# Designing a minibinder against a MarR family regulator, edit by edit

Our target was a DNA-binding MarR family transcriptional regulator from Actinomycetes; the sequence may be one domain of it.

Target sequence: MSPSLVALQELVSLAETVPAAMAKKAGLSTSELHSLRHLMRGPMGPVELAKALGVTSAASSGVVDRLVGHGHAERRAHPGDGRRTEVVITDSGRAEVIARLQPMFAGLAEVDNELDDDQRGLVERYLRGAAAAMRALVD

Starting binder: NEEEEEEEEFSEEFEFFIMFYAAYKVAKKYGPEKGIKMAEEIVEELDPEQRALGLSYFEYFKKIIEQQ

Predicted starting complex, target first:
């Protein structure tokens, strides 16, 4: 098998492990991590969060309880309707998401910065072609 | 579906990381005030639907810029 196909296979296999590795390094379940990533996009009510996670309201409440226990999220009264509550990410929660991704993202950016324009064009064509081949199976 | 949504979310997270990490590098080279100004300009140019995520990255990077 060509070196480029070997490298692609290794990258794809490694990429599959990233979400679980993030959760493990953070000491969080995958649901807790996914909740934090949603909350990075703004406060969410409990029903909205349960829907985003694809779980029951009871399961979502348990996830939020654990995030509050870690100090990564807080419950507060909804600003437009005091009878409702919303879940808000804290500085600690933002740091947990971003700091875990930082070594990988910085490393990827540094590798990409080593490419000149011609090399970047070649890499782009290869990666887009590989993605198109894989998407044909997914679609 | 969840797989497509996760791919789009990861791509947005990476894009924001790159933009605000550039501001962090400016802060290291030219001082925290210039880095924070660059980060503020990034936030000001975001589409409304991206602003909450962008602000989360801004708050994180502003904090680490100020701590150095």
């Amino acid at each position: 098998m060509s070196p480029s196909l070997v490298a692609l296979q290794e990258l794809v296999s490694l990429a599959e492990t990233v979400p679980a590795a993030m959760a493990k390094k953070a000491g969080l379940s995958t649901s807790e991590l996914h909740s934090l990533r949603h909350l990075m996009r703004g406060p969410m009510g409990p029903v909205e969060l349960a829907k985003a996670l694809g779980v029951t309201s009871a399961a979502s409440s348990g996830v939020v309880d654990r995030l509050v226990g870690h100090g990564h999220a807080e419950r507060r009264a909804h600003p437009g309707d005091g009878r409702r509550t919303e879940v808000v990410i804290t500085d600690s929660g933002r740091a947990e998401v971003i700091a875990r991704l930082q070594p990988m993202f910085a490393g990827l950016a540094e590798v990409d910065n080593e490419l000149d324009d011609d090399q970047r064009g070649l890499v782009e064509r290869y990666l887009r072609g590989a993605a198109a081949a894989m998407r044909a199976l997914v679609d | 579906n969840e797989e497509e949504e996760e791919e789009e979310e990861f791509s947005e997270e990476f894009e924001f990381f790159i933009m605000f990490y550039a501001a962090y590098k400016v802060a290291k080279k030219y001082g925290p005030e210039k880095g924070i100004k660059m980060a503020e300009e990034i936030v000001e140019e975001l589409d409304p639907e991206q602003r909450a995520l962008g602000l989360s990255y801004f708050e994180y990077f502003k904090k680490i810029i100020e701590q150095q």

Every structure here is a model, and every effect on binding is a computed estimate that no experiment has tested.

## Y21Q

Once Y21Q was introduced into the starting design, our first current lead, the interaction between binder and target was predicted to persist essentially unaltered. Y21 sat on the binder's first helix and packed on the target's A106. Q21 only grazed Q102, and nearby binder residues E9 and I18 lost their packing on R41 and A109. The likeliest reading is that Y21 lay at the edge of the interface and contributed little. The lead stayed as it was.

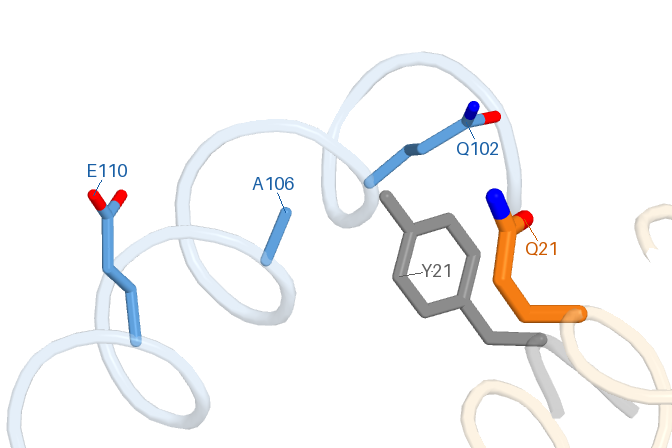
Close-up of Y21Q, with the old side chain in gray, the new one in orange and the target's Q102, A106 and E110 in blue. In every panel, a dashed line is a polar contact in that particular model; a bond that most other predictions lack is treated as absent in the text.

## F17V and K63N

Carrying F17V and K63N, the binder was predicted to match the current lead in binding the target. F17, on helix 1, had packed on the target's Q102, F105 and A106; the smaller V17 kept Q102 and F105 but let go of A106. On helix 3, residue 63 stayed at the fringe near D91 either way. The binder's E13 and Y21 picked up packing on L101 and Q102, while Y60 lost its hydrogen bond to Q102. These gains and losses may have offset each other. Neither edit was kept.

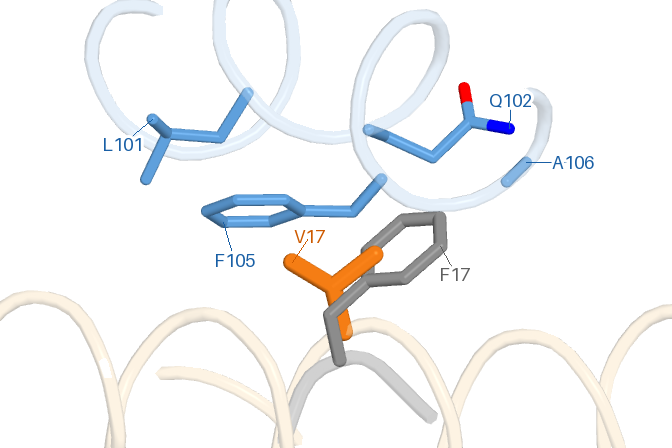
Close-up of F17V beside the target's L101, Q102, F105 and A106.

## F17W

The interface with the target after F17W was predicted to be plausibly more stable, a plain improvement over the current lead. W17 still packed on the target's Q102, F105 and A106, as F17 had, and added a hydrogen bond to Q102. Elsewhere, the binder's E9 gained a salt bridge with R41, while I18 and Y21 lost their packing. Tryptophan is aromatic like phenylalanine but can also hydrogen-bond, which probably helped beside a polar glutamine. F17W was carried forward, and this variant became the current lead.

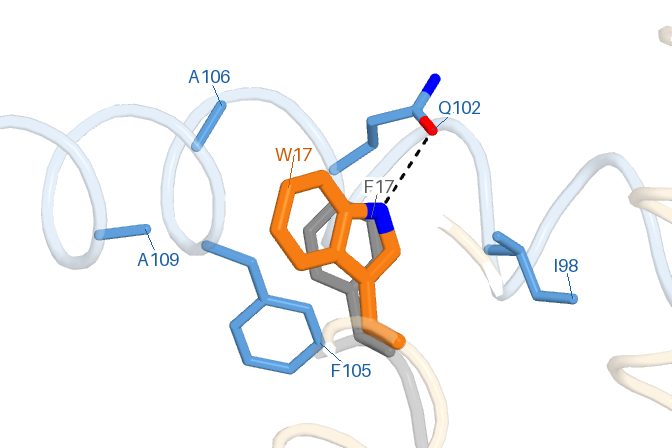
Close-up of F17W beside the target's I98, Q102, F105, A106 and A109.

## E13D and W17A

If you made E13D and W17A in this binder, predicted binding to the target went down. Both positions are on helix 1. D13 kept the salt bridge with the target's R37 and the packing on F105, but lost L101. A17 kept only F105, giving up the hydrogen bond to Q102 and the packing on Q102 and A106. The small alanine plausibly left part of the surface uncovered, though the two edits came together and the blame can't be assigned. The lead kept E13 and W17.

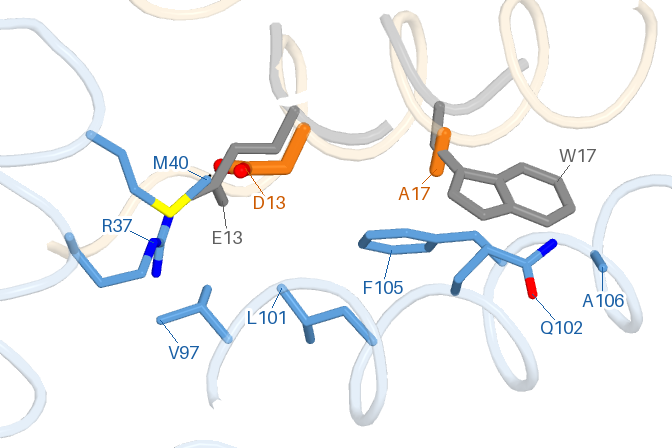
Close-up of E13D and W17A beside the target's R37, M40, V97, L101, Q102, F105 and A106.

## E12Y and F14Y

Once E12Y and F14Y were introduced, the interaction between this binder and the target was predicted to hold at about the same strength. On helix 1, E12 had made a salt bridge with the target's R41; Y12 made no steady contact at all. Y14 kept F105, traded L108 for A109, and its side chain hydrogen-bonded to the backbone of A109. That new bond may have made up for the lost salt bridge, but the pair doesn't separate the two effects. Neither edit was carried forward.

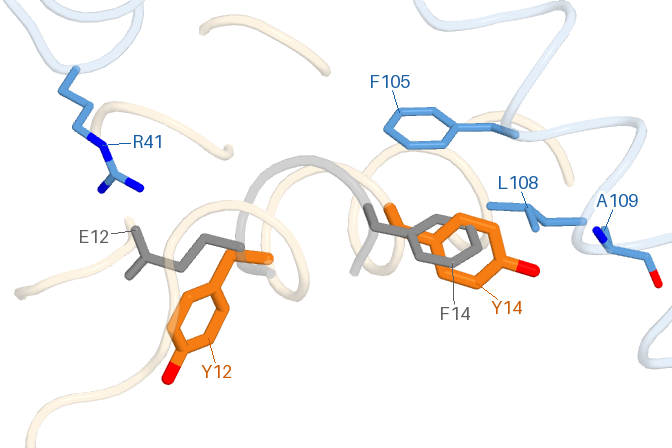
Close-up of E12Y and F14Y beside the target's R41, F105, L108 and A109.

## E12L

With E12L as its only edit, the binder was predicted to match the current lead in binding the target. L12 had no charge to offer the target's R41, and it hardly met that residue. The binder's E9 lost its salt bridge with R41 as well. So two charged links to the same arginine disappeared without a predicted cost, which suggests that neither was decisive in this setting. The lead still carried E12.

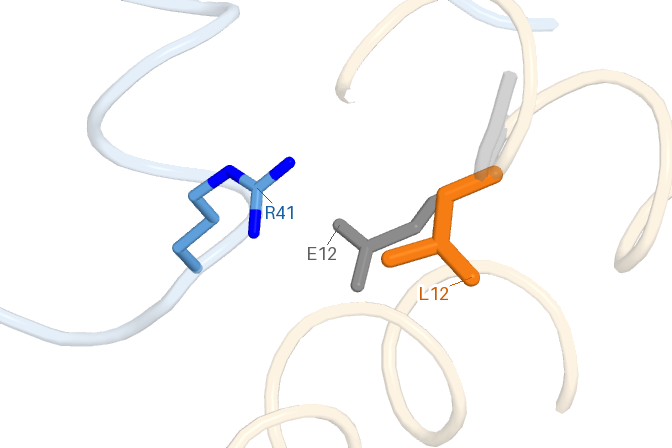
Close-up of E12L beside the target's R41.

## W17Q

The interface with the target after W17Q was predicted to be plausibly as stable as before. That's a useful surprise, because Q17 kept packing only on F105, without the Q102 and A106 contacts of W17. Its side chain did, however, hydrogen-bond to the backbone of the target's I98. Around it, I18 and Y21 gained packing, while F10 and E13 lost some, and E9 exchanged its salt bridge with R41 for a hydrogen bond from its own backbone. Perhaps a hydrogen bond here matters as much as aromatic bulk. W17 stayed in the lead.

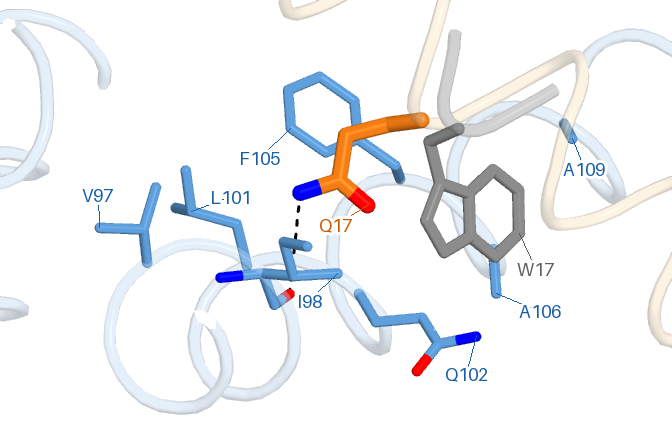
Close-up of W17Q beside the target's V97, I98, L101, Q102, F105, A106 and A109.

## S56L

If you made S56L in this binder, predicted binding to the target went down sharply. S56 is on helix 3, where its side chain hydrogen-bonded to the backbone of the target's M40 and packed on M40 and R94. With L56, the model gave no dependable placement of the binder, so there are no new contacts to interpret. Leucine is bulkier and can't make that side-chain hydrogen bond, a probable reason for the large drop. Since this was a single edit, the loss does belong to position 56. S56 remained.

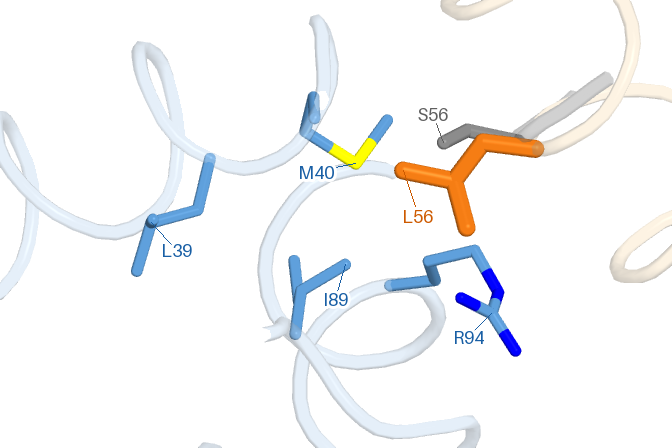
Close-up of S56L, with the variant laid onto the earlier design's pose, beside the target's L39, M40, I89 and R94.

## E13Y and W17Y

Once E13Y and W17Y were introduced, the interaction between this binder and the target was predicted to weaken. Y13 had plenty to touch: it packed on the target's M40, V97, L101 and F105, and its side chain hydrogen-bonded to the backbone of R37. But it had no charge with which to replace E13's salt bridge to R37. Y17 kept Q102 and F105 while losing the hydrogen bond to Q102 and the packing on A106. Those losses plausibly outweighed the new packing, with no way to divide them between the edits. The lead was unchanged.

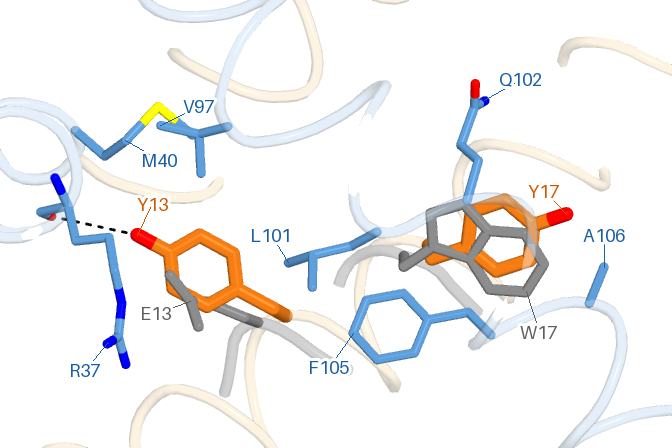
Close-up of E13Y and W17Y beside the target's R37, M40, V97, L101, Q102, F105 and A106.

## S56Q and E59I

Carrying S56Q and E59I, the binder was predicted to underperform the current lead in binding the target. On helix 3, Q56 still packed on the target's M40 and R94 and gained a hydrogen bond to R94, but lost the one to the backbone of M40. I59 packed on R94 much as E59 had, minus the negative charge. Farther away, W17 lost its hydrogen bond to Q102. The longer glutamine may have fitted less well than serine, though E59I could share the blame. Both edits were dropped.

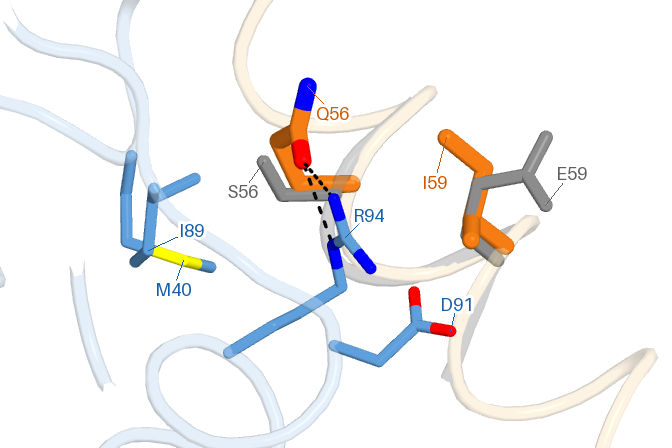
Close-up of S56Q and E59I beside the target's M40, I89, D91 and R94.

## F10S and A52L

The interface with the target after F10S and A52L was predicted to be plausibly as stable as before. F10, on helix 1, had packed on the target's M104 and F105; the small, polar S10 hydrogen-bonded to R37 instead. On helix 3, L52 packed on R41, just as A52 had. The binder's E9 lost its salt bridge with R41. One kind of contact seems to have stood in for another, but the pair can't show whether either edit would be neutral alone. The lead kept F10 and A52.

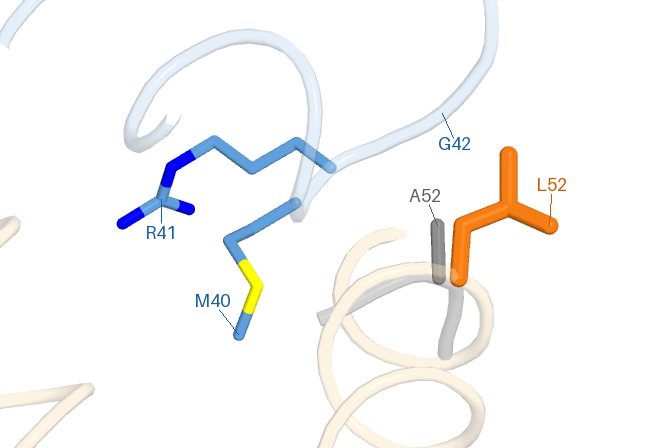
Close-up of A52L beside the target's M40, R41 and G42.

## E13Q and Y57K

If you made E13Q and Y57K in this binder, predicted binding to the target fell by a large margin. E13 had formed a salt bridge with the target's R37 and packed on L101 and F105. Y57, on helix 3, had packed on M40 and I98. The model couldn't place this variant reliably, so only the old contacts can guide us. One edit removed a negative charge facing an arginine, and the other put a positive charge against nonpolar side chains. Either could plausibly hurt, and nothing here separates them. Neither was kept.

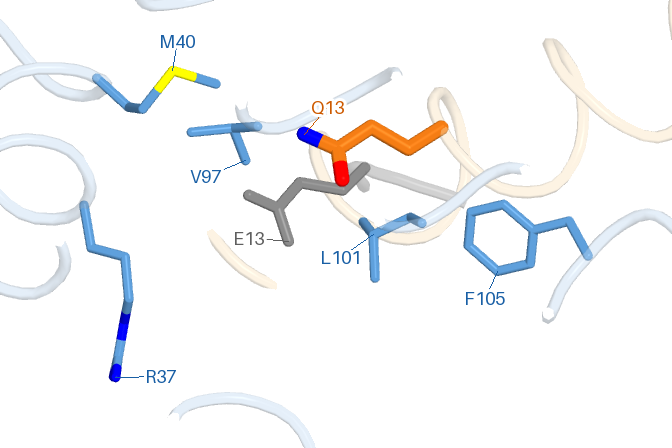
Close-up of E13Q beside the target's R37, M40, V97, L101 and F105.

## F10M and Y57F

Once F10M and Y57F were introduced, the interaction between this binder and the target was predicted to strengthen, by a plain margin. M10 kept the target's M104 and F105 and added packing on L101. F57 held on to M40 and I98, exactly as Y57 had. Meanwhile the salt bridge with R41 passed from the binder's E9 to its E13. Nonpolar side chains suit these nonpolar neighbors, a plausible but partial explanation, and the credit belongs to the pair. Both edits were carried forward in the new current lead.

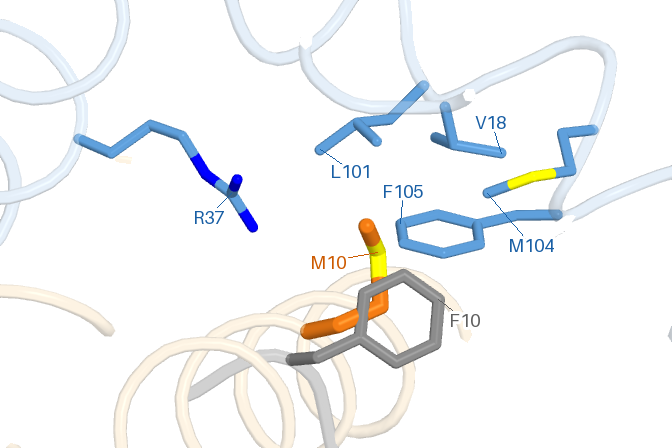
Close-up of F10M beside the target's V18, R37, L101, M104 and F105.

## E59R

With E59R, the binder was predicted to match the current lead in binding the target. E59 had packed on the target's R94. R59 still did, and it also formed a salt bridge with D91, but its positive charge now lay close to that of R94. Attraction to one neighbor and repulsion from the other may roughly have cancelled. The lead kept E59.

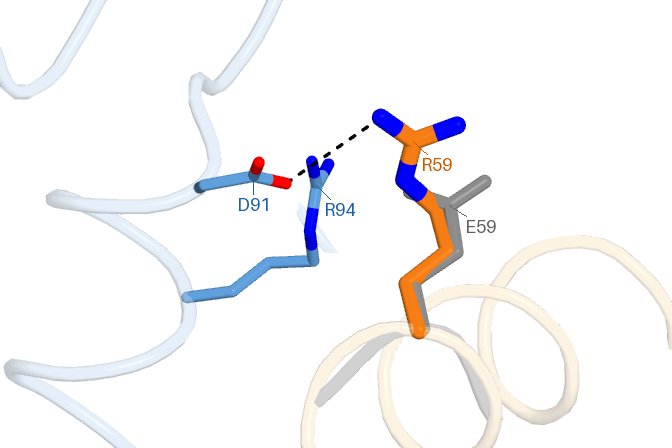
Close-up of E59R beside the target's D91 and R94.

## E9L and A52G

The interface with the target after E9L and A52G was predicted to be plausibly more stable, again by a plain margin. L9 packed on both R37 and R41 of the target, where E9 had packed on R41 alone, and the hydrogen bond from its backbone to R41 survived. G52 made only slight contact with M40 and R41. The binder's E5 gained hydrogen bonds to H34 and H38. Leucine's extra packing may have helped, but the edits were never separated. Both were carried forward, giving a new current lead.

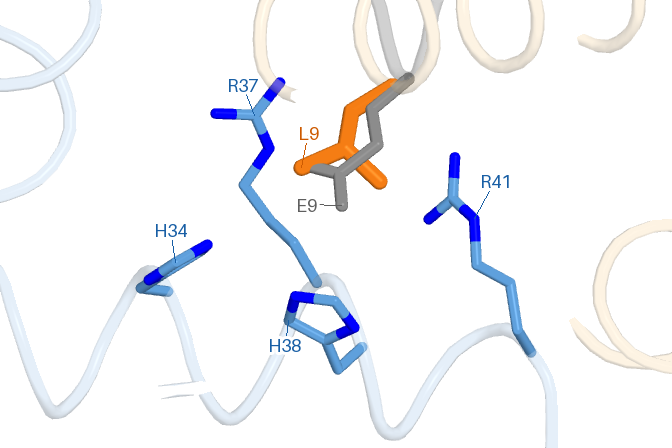
Close-up of E9L beside the target's H34, R37, H38 and R41.

## E12L and F14L

If you made E12L and F14L in this binder, predicted binding to the target went down. L12 lost the salt bridge with the target's R41, and L14 kept F105 but lost L108. The binder's E5 also lost its hydrogen bonds to H34 and H38, and E6 its packing on P19. E12L alone had been neutral in an earlier lead, so the smaller, non-aromatic L14 may have mattered, but the background had changed since then. E12 and F14 stayed.

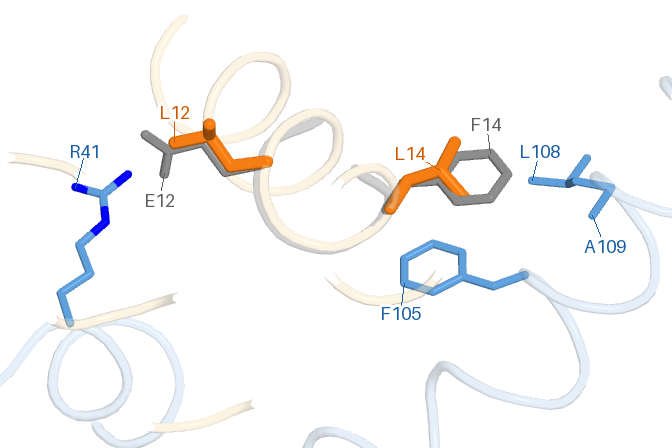
Close-up of E12L and F14L beside the target's R41, F105, L108 and A109.

## F14L and Y21Q

Once F14L and Y21Q were introduced, the interaction between this binder and the target was predicted to weaken. L14 again kept F105 and lost L108. Residue 21 merely brushed Q102 before and after. The binder also lost L9's backbone hydrogen bond and E13's salt bridge, both to R41. Less bulk at position 14 is a reasonable suspect, though not an isolated one. Neither edit entered the lead.

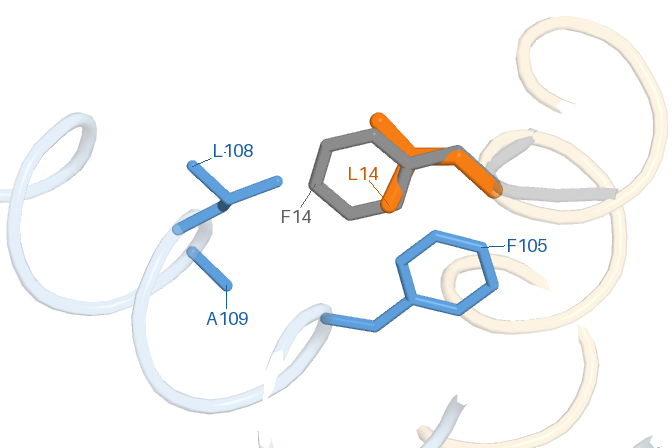
Close-up of F14L beside the target's F105, L108 and A109.

## E5I and S56R

Carrying E5I and S56R, the binder was predicted to fall far short of the current lead in binding the target. E5 had hydrogen-bonded to the target's H34 and H38, which isoleucine's side chain can't do. S56 had bonded to the backbone of M40 and packed on M40 and R94; arginine is much larger and brings a positive charge near R94. No trustworthy placement came out of the model, so the shares of the two edits remain unknown. The lead kept both original residues.

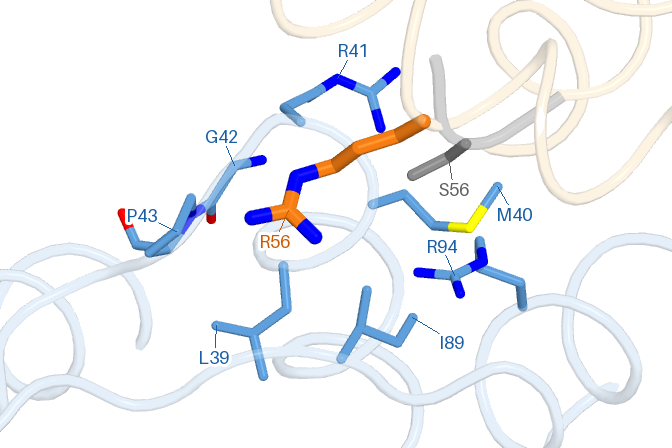
Close-up of S56R, with the variant laid onto the earlier design's pose, beside the target's L39, M40, R41, G42, P43, I89 and R94.

## F14L and I18L

The interface with the target after F14L and I18L was predicted to be plausibly as stable as before. L14 lost the target's L108 once more, yet this time without a predicted penalty. I18 had made no steady contact, and L18 only skimmed A109. The contacts don't explain why this pair did better than the other F14L variants. The lead stood unchanged.

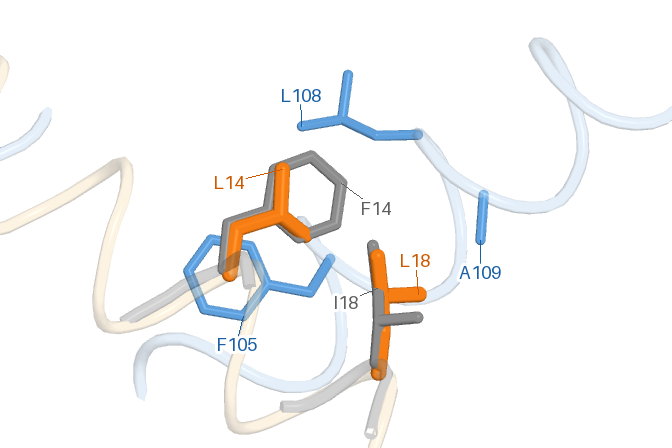
Close-up of F14L and I18L beside the target's F105, L108 and A109.

## The final design

The last current lead was the best design overall, carrying F17W, F10M, Y57F, E9L and A52G. It was predicted to bind far better than the start, through an interface modeled with confidence.

Final binder: NEEEEEEELMSEEFEFWIMFYAAYKVAKKYGPEKGIKMAEEIVEELDPEQRGLGLSFFEYFKKIIEQQ

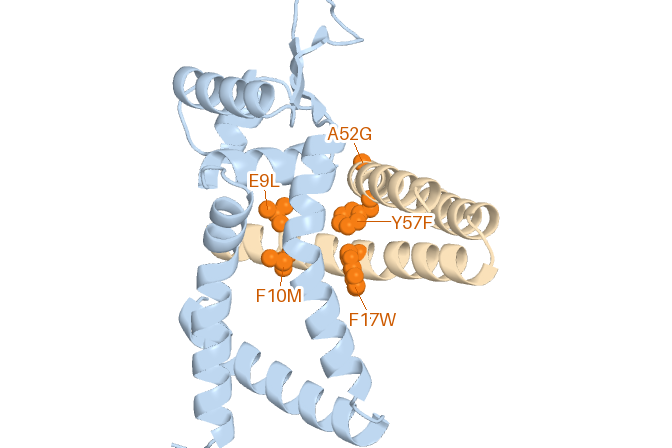
The whole final complex, with the target in pale blue, the binder in pale orange and the side chains that differ from the start as orange spheres.

## What this target wants from a binder

The predictions favor a binder that presents two helices, each mixing nonpolar packing with well-placed polar groups.

On helix 3, position 56 gave the clearest lesson. Keep a small serine there, able to hydrogen-bond to the backbone of the target's M40. Leucine alone was predicted to be very costly, and the larger glutamine and arginine appeared only in losing pairs. Next to it, position 57 favors an aromatic side chain against M40 and I98; avoid lysine, with the caveat that it was tried only alongside E13Q.

On helix 1, position 17 favors a side chain that can hydrogen-bond as well as pack near Q102 and F105. Tryptophan was predicted to beat phenylalanine, and glutamine matched tryptophan. Alanine and tyrosine, which made no hydrogen bond there, were in losing pairs.

Position 13 favors glutamate, facing R37 and R41. Every replacement was in a losing pair, so that advice is sensible but not isolated. Methionine at 10 and leucine at 9 suit the nonpolar and arginine-lined surfaces they meet, though each arrived with a partner edit. Glutamate at 5, near H34 and H38, is worth keeping on similarly incomplete evidence.

Other positions looked more forgiving. Position 12 tolerated leucine on its own, position 21 tolerated glutamine, and position 59 tolerated arginine. Phenylalanine at 14 is the cautious choice, since leucine there gave mixed results.

Above all, avoid bulk at position 56, and be wary of giving up negative charge opposite the target's arginines at position 13.